The target is XisI protein from Cyanobacteriota.

Target sequence: METFTGVTNCSTALLQILKNYCNILNRHKNNSINNTVISKIIVSDDKTRYLVIREGWKDTQRIHSLIFDAEIRNNKIWLHHDGLDYGITEELLAAGIPKEQIVLAFHPPHIRQHTGYGIS

Starting minibinder: NKEEIFEDFKKKAREKFKGVKFTPDNLYKKAKEAFKELFPEVKKETGDENFLYKNRDRFWTEALEIAIEVREAQ

Structure prediction before any mutation:
Amino acid sequence: METFTGVTNCSTALLQILKNYCNILNRHKNNSINNTVISKIIVSDDKTRYLVIREGWKDTQRIHSLIFDAEIRNNKIWLHHDGLDYGITEELLAAGIPKEQIVLAFHPPHIRQHTGYGIS
Amino acid sequence: NKEEIFEDFKKKAREKFKGVKFTPDNLYKKAKEAFKELFPEVKKETGDENFLYKNRDRFWTEALEIAIEVREAQ
């Protein structure tokens, strides 16, 4: 059975997906007057934790949110927070990451068993 | 108030799932398709970007919980 290899494939796929989302989010900010909001990827030194922070001002509203939080651990992607509108699981699957290597950690345990993704 | 937004979303999700035939194999997919239709309405109604990003996972989890309830009632 052929499978995708470990941390490097997960990290590459995740980072590329997040870069694409940030590019999209940052382009669309220019369609709003008085909008300084930007989305940035933050990666831990050991390349195992991937955050997206969105911050700035939209008119008079302060924007400051953690919109994504994933951890690469034991050859799996642990999605601790996925605040993107439709999530990134479909993009991860399209990049060749098997469902069992994706843990939807933001779901409580009794929900995870209904998803077809990894449990832990 | 924020909890009313969650309760309204759950009411809309339950209405969307009314009469839907869920199986273990299709539940996640059907719930996600419904979520894709419902969540934009929440965005339109609140306008609070911080709240939406912070809670997207909660809205999604709640939609799944309702789909599971509907299946179990069948």
């Amino acid at each position: 059975m052929e499978t995708f290899t470990g941390v490097t494939n997960c990290s590459t796929a995740l980072l590329q997906i997040l870069k694409n989302y940030c590019n999209i989010l940052n382009r669309h900010k220019n369609n709003s007057i008085n909008n300084t909001v930007i989305s940035k990827i933050i990666v831990s030194d050991d390349k195992t934790r991937y955050l997206v922070i969105r911050e700035g001002w939209k008119d008079t509203q302060r924007i400051h949110s953690l919109i994504f939080d994933a951890e690469i651990r034991n050859n799996k992607i642990w999605l601790h927070h996925d605040g993107l509108d439709y999530g990134i699981t479909e993009e991860l699957l399209a990049a060749g990451i098997p469902k069992e290597q994706i843990v939807l950690a933001f779901h409580p345990p009794h929900i995870r068993q209904h998803t077809g993704y990894g449990i832990s | 108030n924020k909890e009313e937004i969650f309760e309204d979303f759950k009411k809309k999700a339950r209405e969307k799932f009314k009469g839907v035939k869920f199986t273990p194999d299709n539940l996640y997919k059907k719930a996600k398709e419904a979520f894709k239709e419902l969540f934009p309405e929440v965005k339109k109604e609140t306008g609070d970007e911080n709240f939406l990003y912070k809670n997207r996972d909660r809205f999604w989890t709640e939609a799944l919980e309702i789909a599971i309830e509907v299946r179990e009632a069948q």

Every structure and binding effect described here is a computer prediction, not a measurement.

What does changing E to K at position 49 do? The binder's E49 forms salt bridges with the target's R54 and K58 and rests against I63. Predicted affinity decreases. The lysine finds no stable partner, and the binder's K43 loses its salt bridge to target D85. A positive charge probably suits this basic patch poorly.

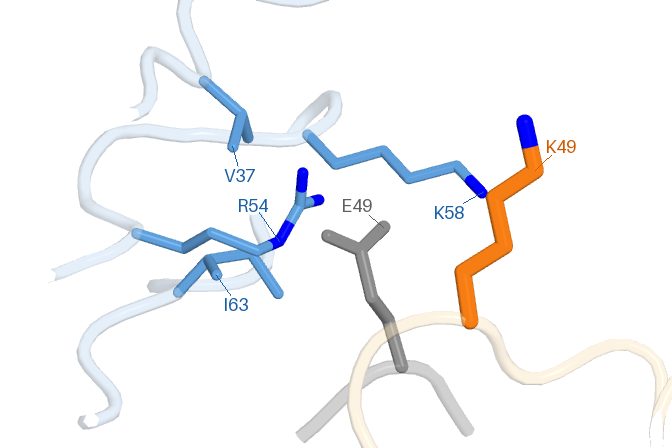
E to K at position 49 near target R54, K58 and I63, with the old side chain gray, the new one orange and target residues blue. In every panel, a dashed line is a polar contact in that particular model; the description keeps to bonds found in a majority of the models.

How about D to L at position 48, a loop residue with no lasting target contact? The mutant is predicted to bind more weakly. Leucine makes no contact either, yet the binder's K32, K36 and K43 lose polar links to the target. The effect may be indirect, through the shape of the loop.

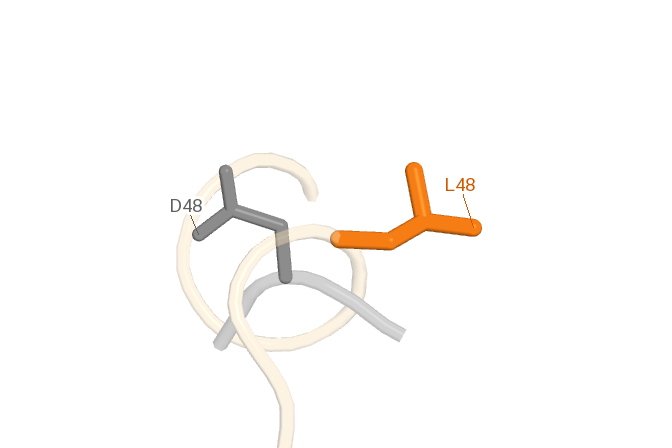
D to L at position 48, with the old binder overlaid on the new pose and no target residue close enough to draw.

What happens with D to P at position 57? This aspartate, in the binder's third helix, lies against target H81, D82 and F106, hydrogen bonding to H81 and the backbone of D82. Predicted binding is improved, and the mutant becomes the incumbent. Proline keeps the packing without the hydrogen bonds. Although it often disrupts helices, here it may offer a compact fit while removing a negative charge beside D82.

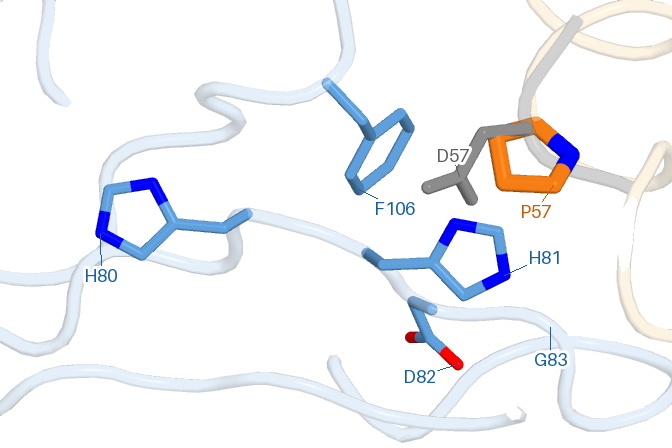
D to P at position 57, beside target H81, D82 and F106.

What comes of K to E at position 32? In the binder's second helix, K32 hydrogen bonds to target T89 and pairs with E90. Predicted binding is essentially unchanged, so the incumbent stays. The glutamate puts a like charge near E90 at no evident cost, suggesting that the original pairing contributes little.

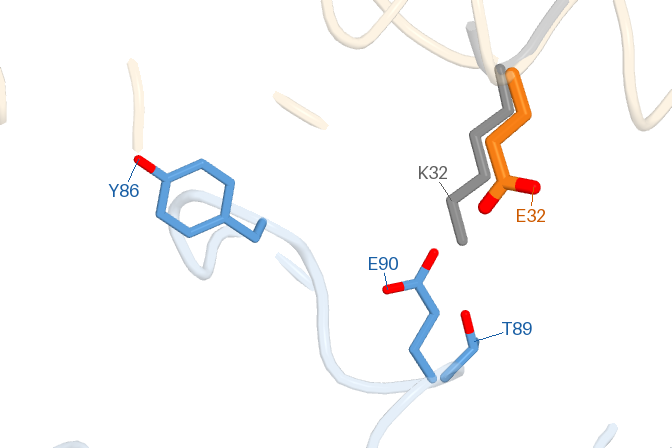
K to E at position 32, near target Y86, T89 and E90.

How does Y to I at position 53 fare? The binder's tyrosine packs against target R54 and I67, while its backbone hydrogen bonds to H81. The change is predicted to impair binding. Isoleucine keeps I67 and the backbone bond but loses R54, and the binder's R56 and P57 each give up some packing. The shorter, branched side chain probably cannot span the surface the ring covers.

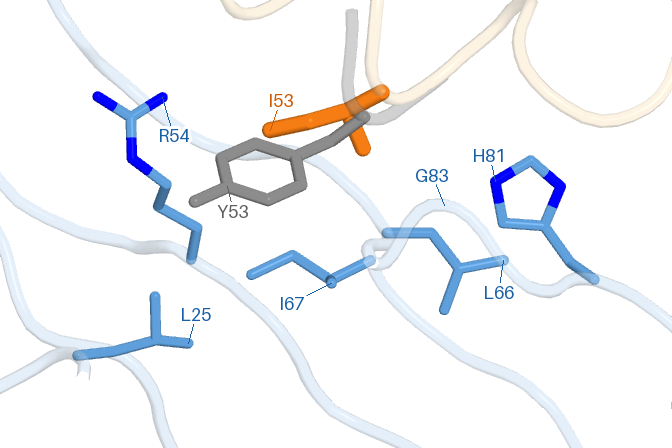
Y to I at position 53, among target R54, I67 and H81.

And N to E at position 50? The binder's asparagine touches target I63 and hydrogen bonds to S65. Predicted affinity increases, making this mutant, which retains P57, the new incumbent. Glutamate preserves both contacts and also packs against target R54, forming a salt bridge with it. Extra reach and a complementary charge likely account for the gain.

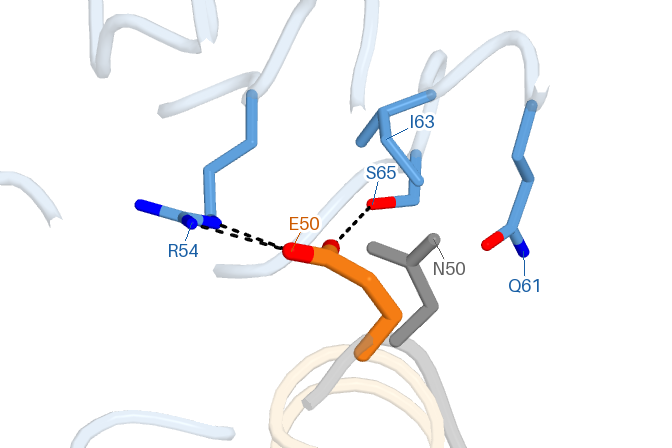
N to E at position 50, near target R54, I63 and S65.

What does Y to I at position 53 do with E50 in place? The tyrosine still contacts target R54, I67 and H81. Predicted binding is again reduced. The only lost contact is the packing against R54, which strengthens the inference that the ring's reach matters.

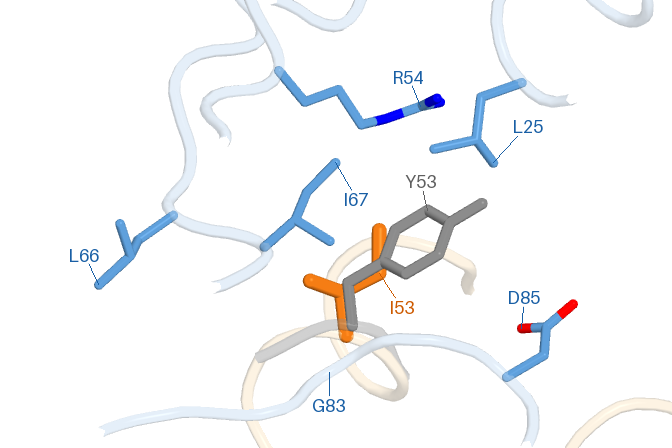
Y to I at position 53 in the E50 design, near target R54 and I67.

What about P to H at position 57, where the binder's proline nestles against target H81, D82 and F106? Predicted affinity decreases sharply. Histidine keeps that packing and restores the hydrogen bonds aspartate made, but the binder's K32, K36 and K43 all lose their salt bridges. The larger ring may shift how the binder sits, at a cost the local bonds cannot repay.

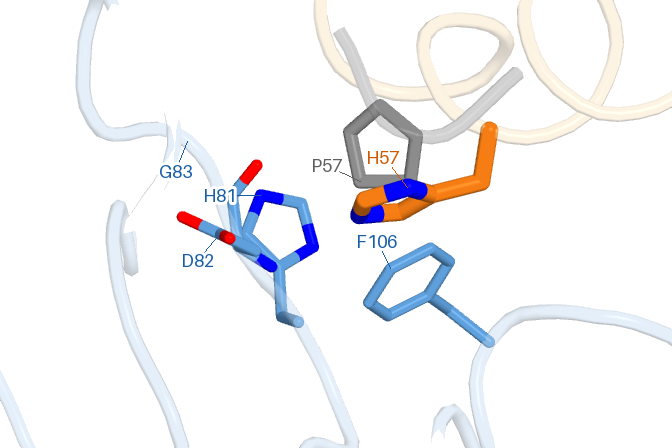
P to H at position 57, beside target H81, D82 and F106.

Does K to R at position 11 matter? This lysine, in the binder's first helix, has no persistent contact with the target. The change is predicted to be harmless, though no better than the incumbent. Arginine keeps the charge and also stays clear of the interface.

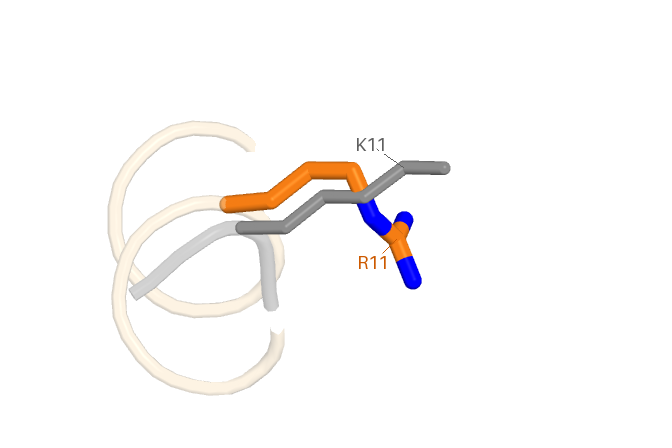
K to R at position 11, with no target residue close enough to draw.

What follows from Y to P at position 28? This second-helix tyrosine lies against target L104, T115 and Y117. Predicted binding stays about level, and the incumbent is kept. Proline touches target H114 and T115 instead. Polar contacts rearrange elsewhere, including a new salt bridge from binder R56 to target D82, which might offset the lost packing.

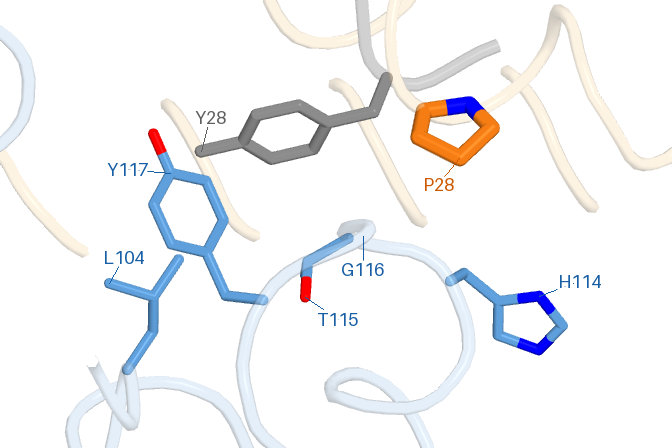
Y to P at position 28, near target L104, H114, T115 and Y117.

How does the design respond to K to Y at position 54? The binder's lysine only grazes target H81. The change is predicted to be harmful. Tyrosine makes equally little contact, and binder R56 loses its hydrogen bond to the backbone of target Y86. The contacts offer no firm explanation.

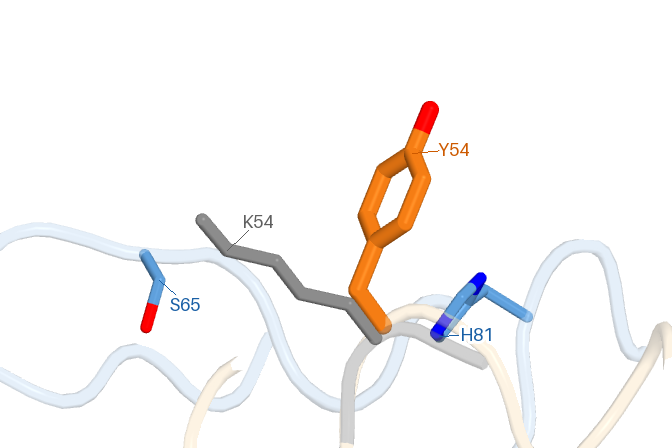
K to Y at binder position 54, near target S65 and H81.

What of K to R at position 10, another first-helix site without a steady target partner? Predicted affinity holds about even, and the change is not kept. The arginine stays off the target too, although binder E49 regains its salt bridge to target K58.

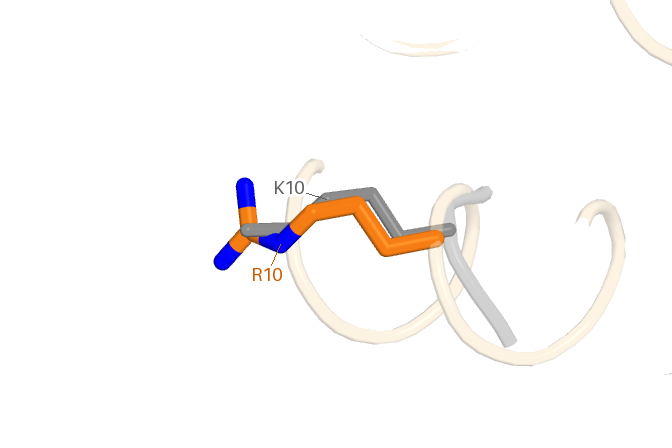
K to R at position 10, with no target residue near enough to show.

What is the effect of K to S at position 36, where the binder's lysine forms a salt bridge with target E90? Predicted binding is about the same, leaving the incumbent in place. Serine makes no lasting contact, and binder K32 lets go of target T89. These links appear dispensable.

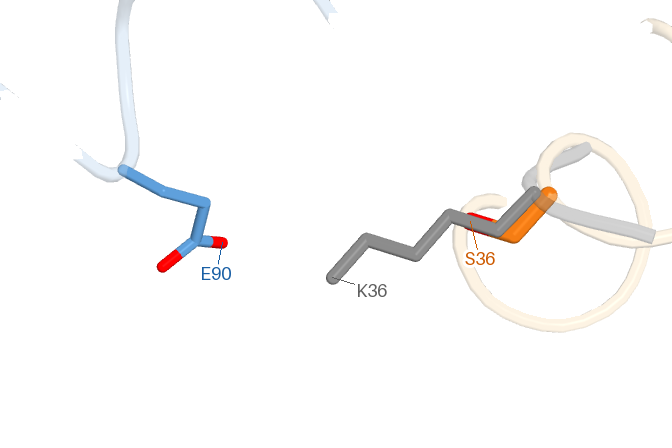
K to S at position 36, near target E90.

How does Y to L at position 28 turn out? The incumbent's tyrosine still covers target L104, T115 and Y117. The mutant is predicted to bind much more weakly. Leucine holds only T115. Losing the ring cannot be the whole reason, since proline is tolerated; proline's contact with target H114 may help, but the gap remains largely unexplained.

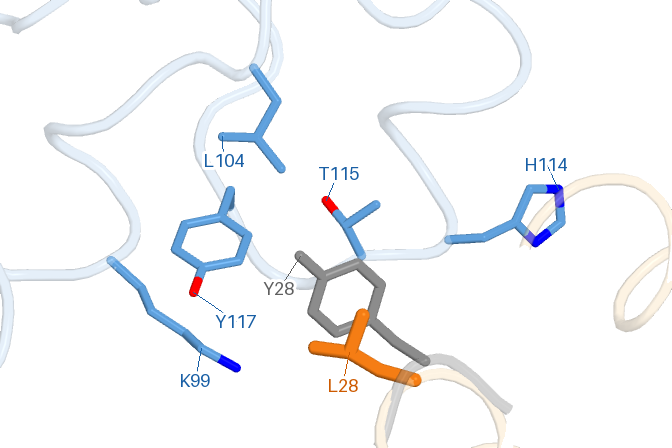
Y to L at position 28, near target L104, T115 and Y117.

What results from K to Y at position 32? The binder's lysine hydrogen bonds to target T89 and both packs and pairs with E90. Predicted affinity hardly moves, so lysine stays. Tyrosine retains only the packing against E90. With positive, negative and aromatic side chains faring alike, this position seems permissive.

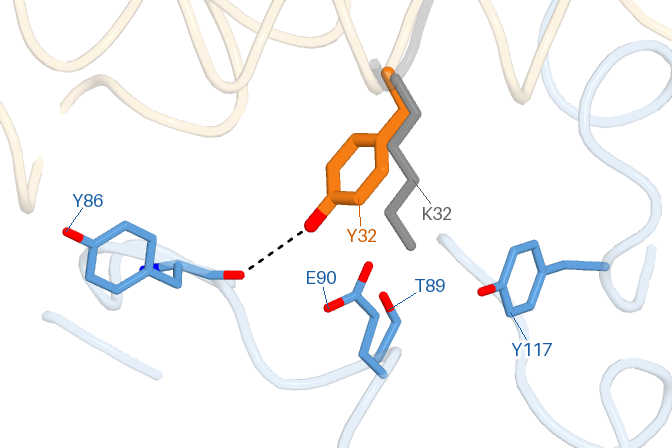
K to Y at position 32, near target T89 and E90.

What does P to I at position 57 do to a site that touches target H81, D82 and F106? Predicted binding is greatly reduced. Isoleucine loses H81, and the binder's W60 no longer rests on target F106. Both isoleucine and histidine are bulkier than proline, so limited room is a plausible explanation.

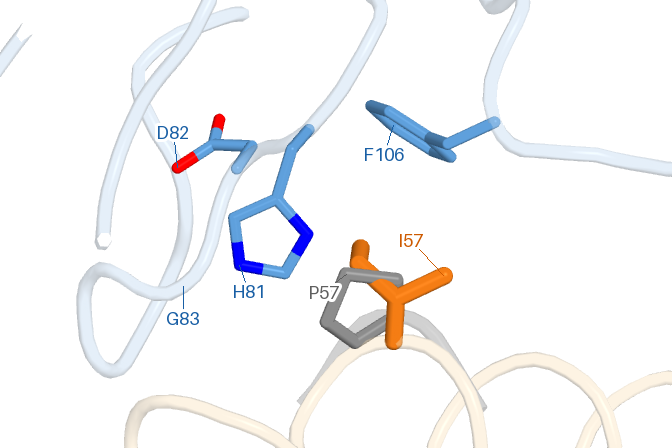
P to I at position 57, beside target H81, D82 and F106.

What happens with R to Q at position 56? The binder's arginine lies over target G83 and hydrogen bonds to the backbone of D82, L84, D85 and Y86. The mutant is predicted to bind more weakly and is set aside. Glutamine keeps the bonds to L84 and Y86 but loses the others, despite new packing by binder F35 and F39 against target Y86. Arginine's length and many hydrogen bond donors probably suit this acidic loop better.

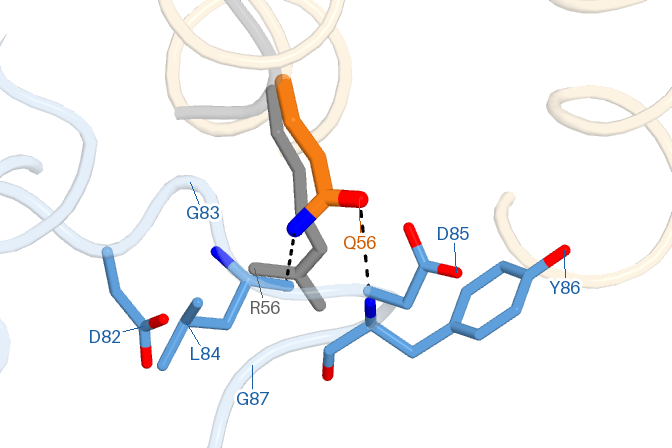
R to Q at position 56, along the target loop from D82 to G87.

The best design carries two changes, D to P at position 57 and N to E at position 50. It is predicted to bind far more tightly than the starting design, with a confidently modelled interface.

Final minibinder: NKEEIFEDFKKKAREKFKGVKFTPDNLYKKAKEAFKELFPEVKKETGDEEFLYKNRPRFWTEALEIAIEVREAQ

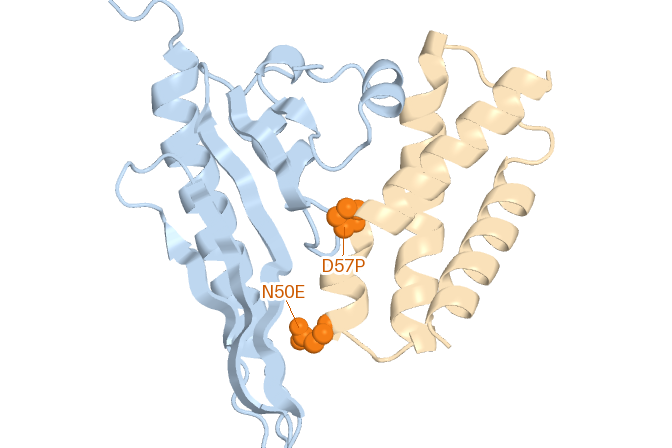
The final complex, with the target pale blue, the binder pale orange and the changed side chains as orange spheres.

The predictions favor an interface carried mainly by the binder's third helix. They prefer glutamates at positions 49 and 50, facing target R54, and tyrosine at 53 to span target R54 and I67. Position 56 does better with arginine bonding along the target's D82 to Y86 backbone, and position 57 with a compact, uncharged proline against target H81, D82 and F106. The binder's W60, T61, L64, E65 and I68 extend the contact across the target's F106 to H114 stretch, though their individual importance is untested.

In the second helix, the predictions accept tyrosine or proline at position 28 but not leucine, and either lysine facing target E90 can be replaced on its own. They argue against bulkier residues at 57, a positive charge at 49, isoleucine at 53 and glutamine at 56. They also favor keeping the binder's D48 and K54, even though these make little or no contact with the target.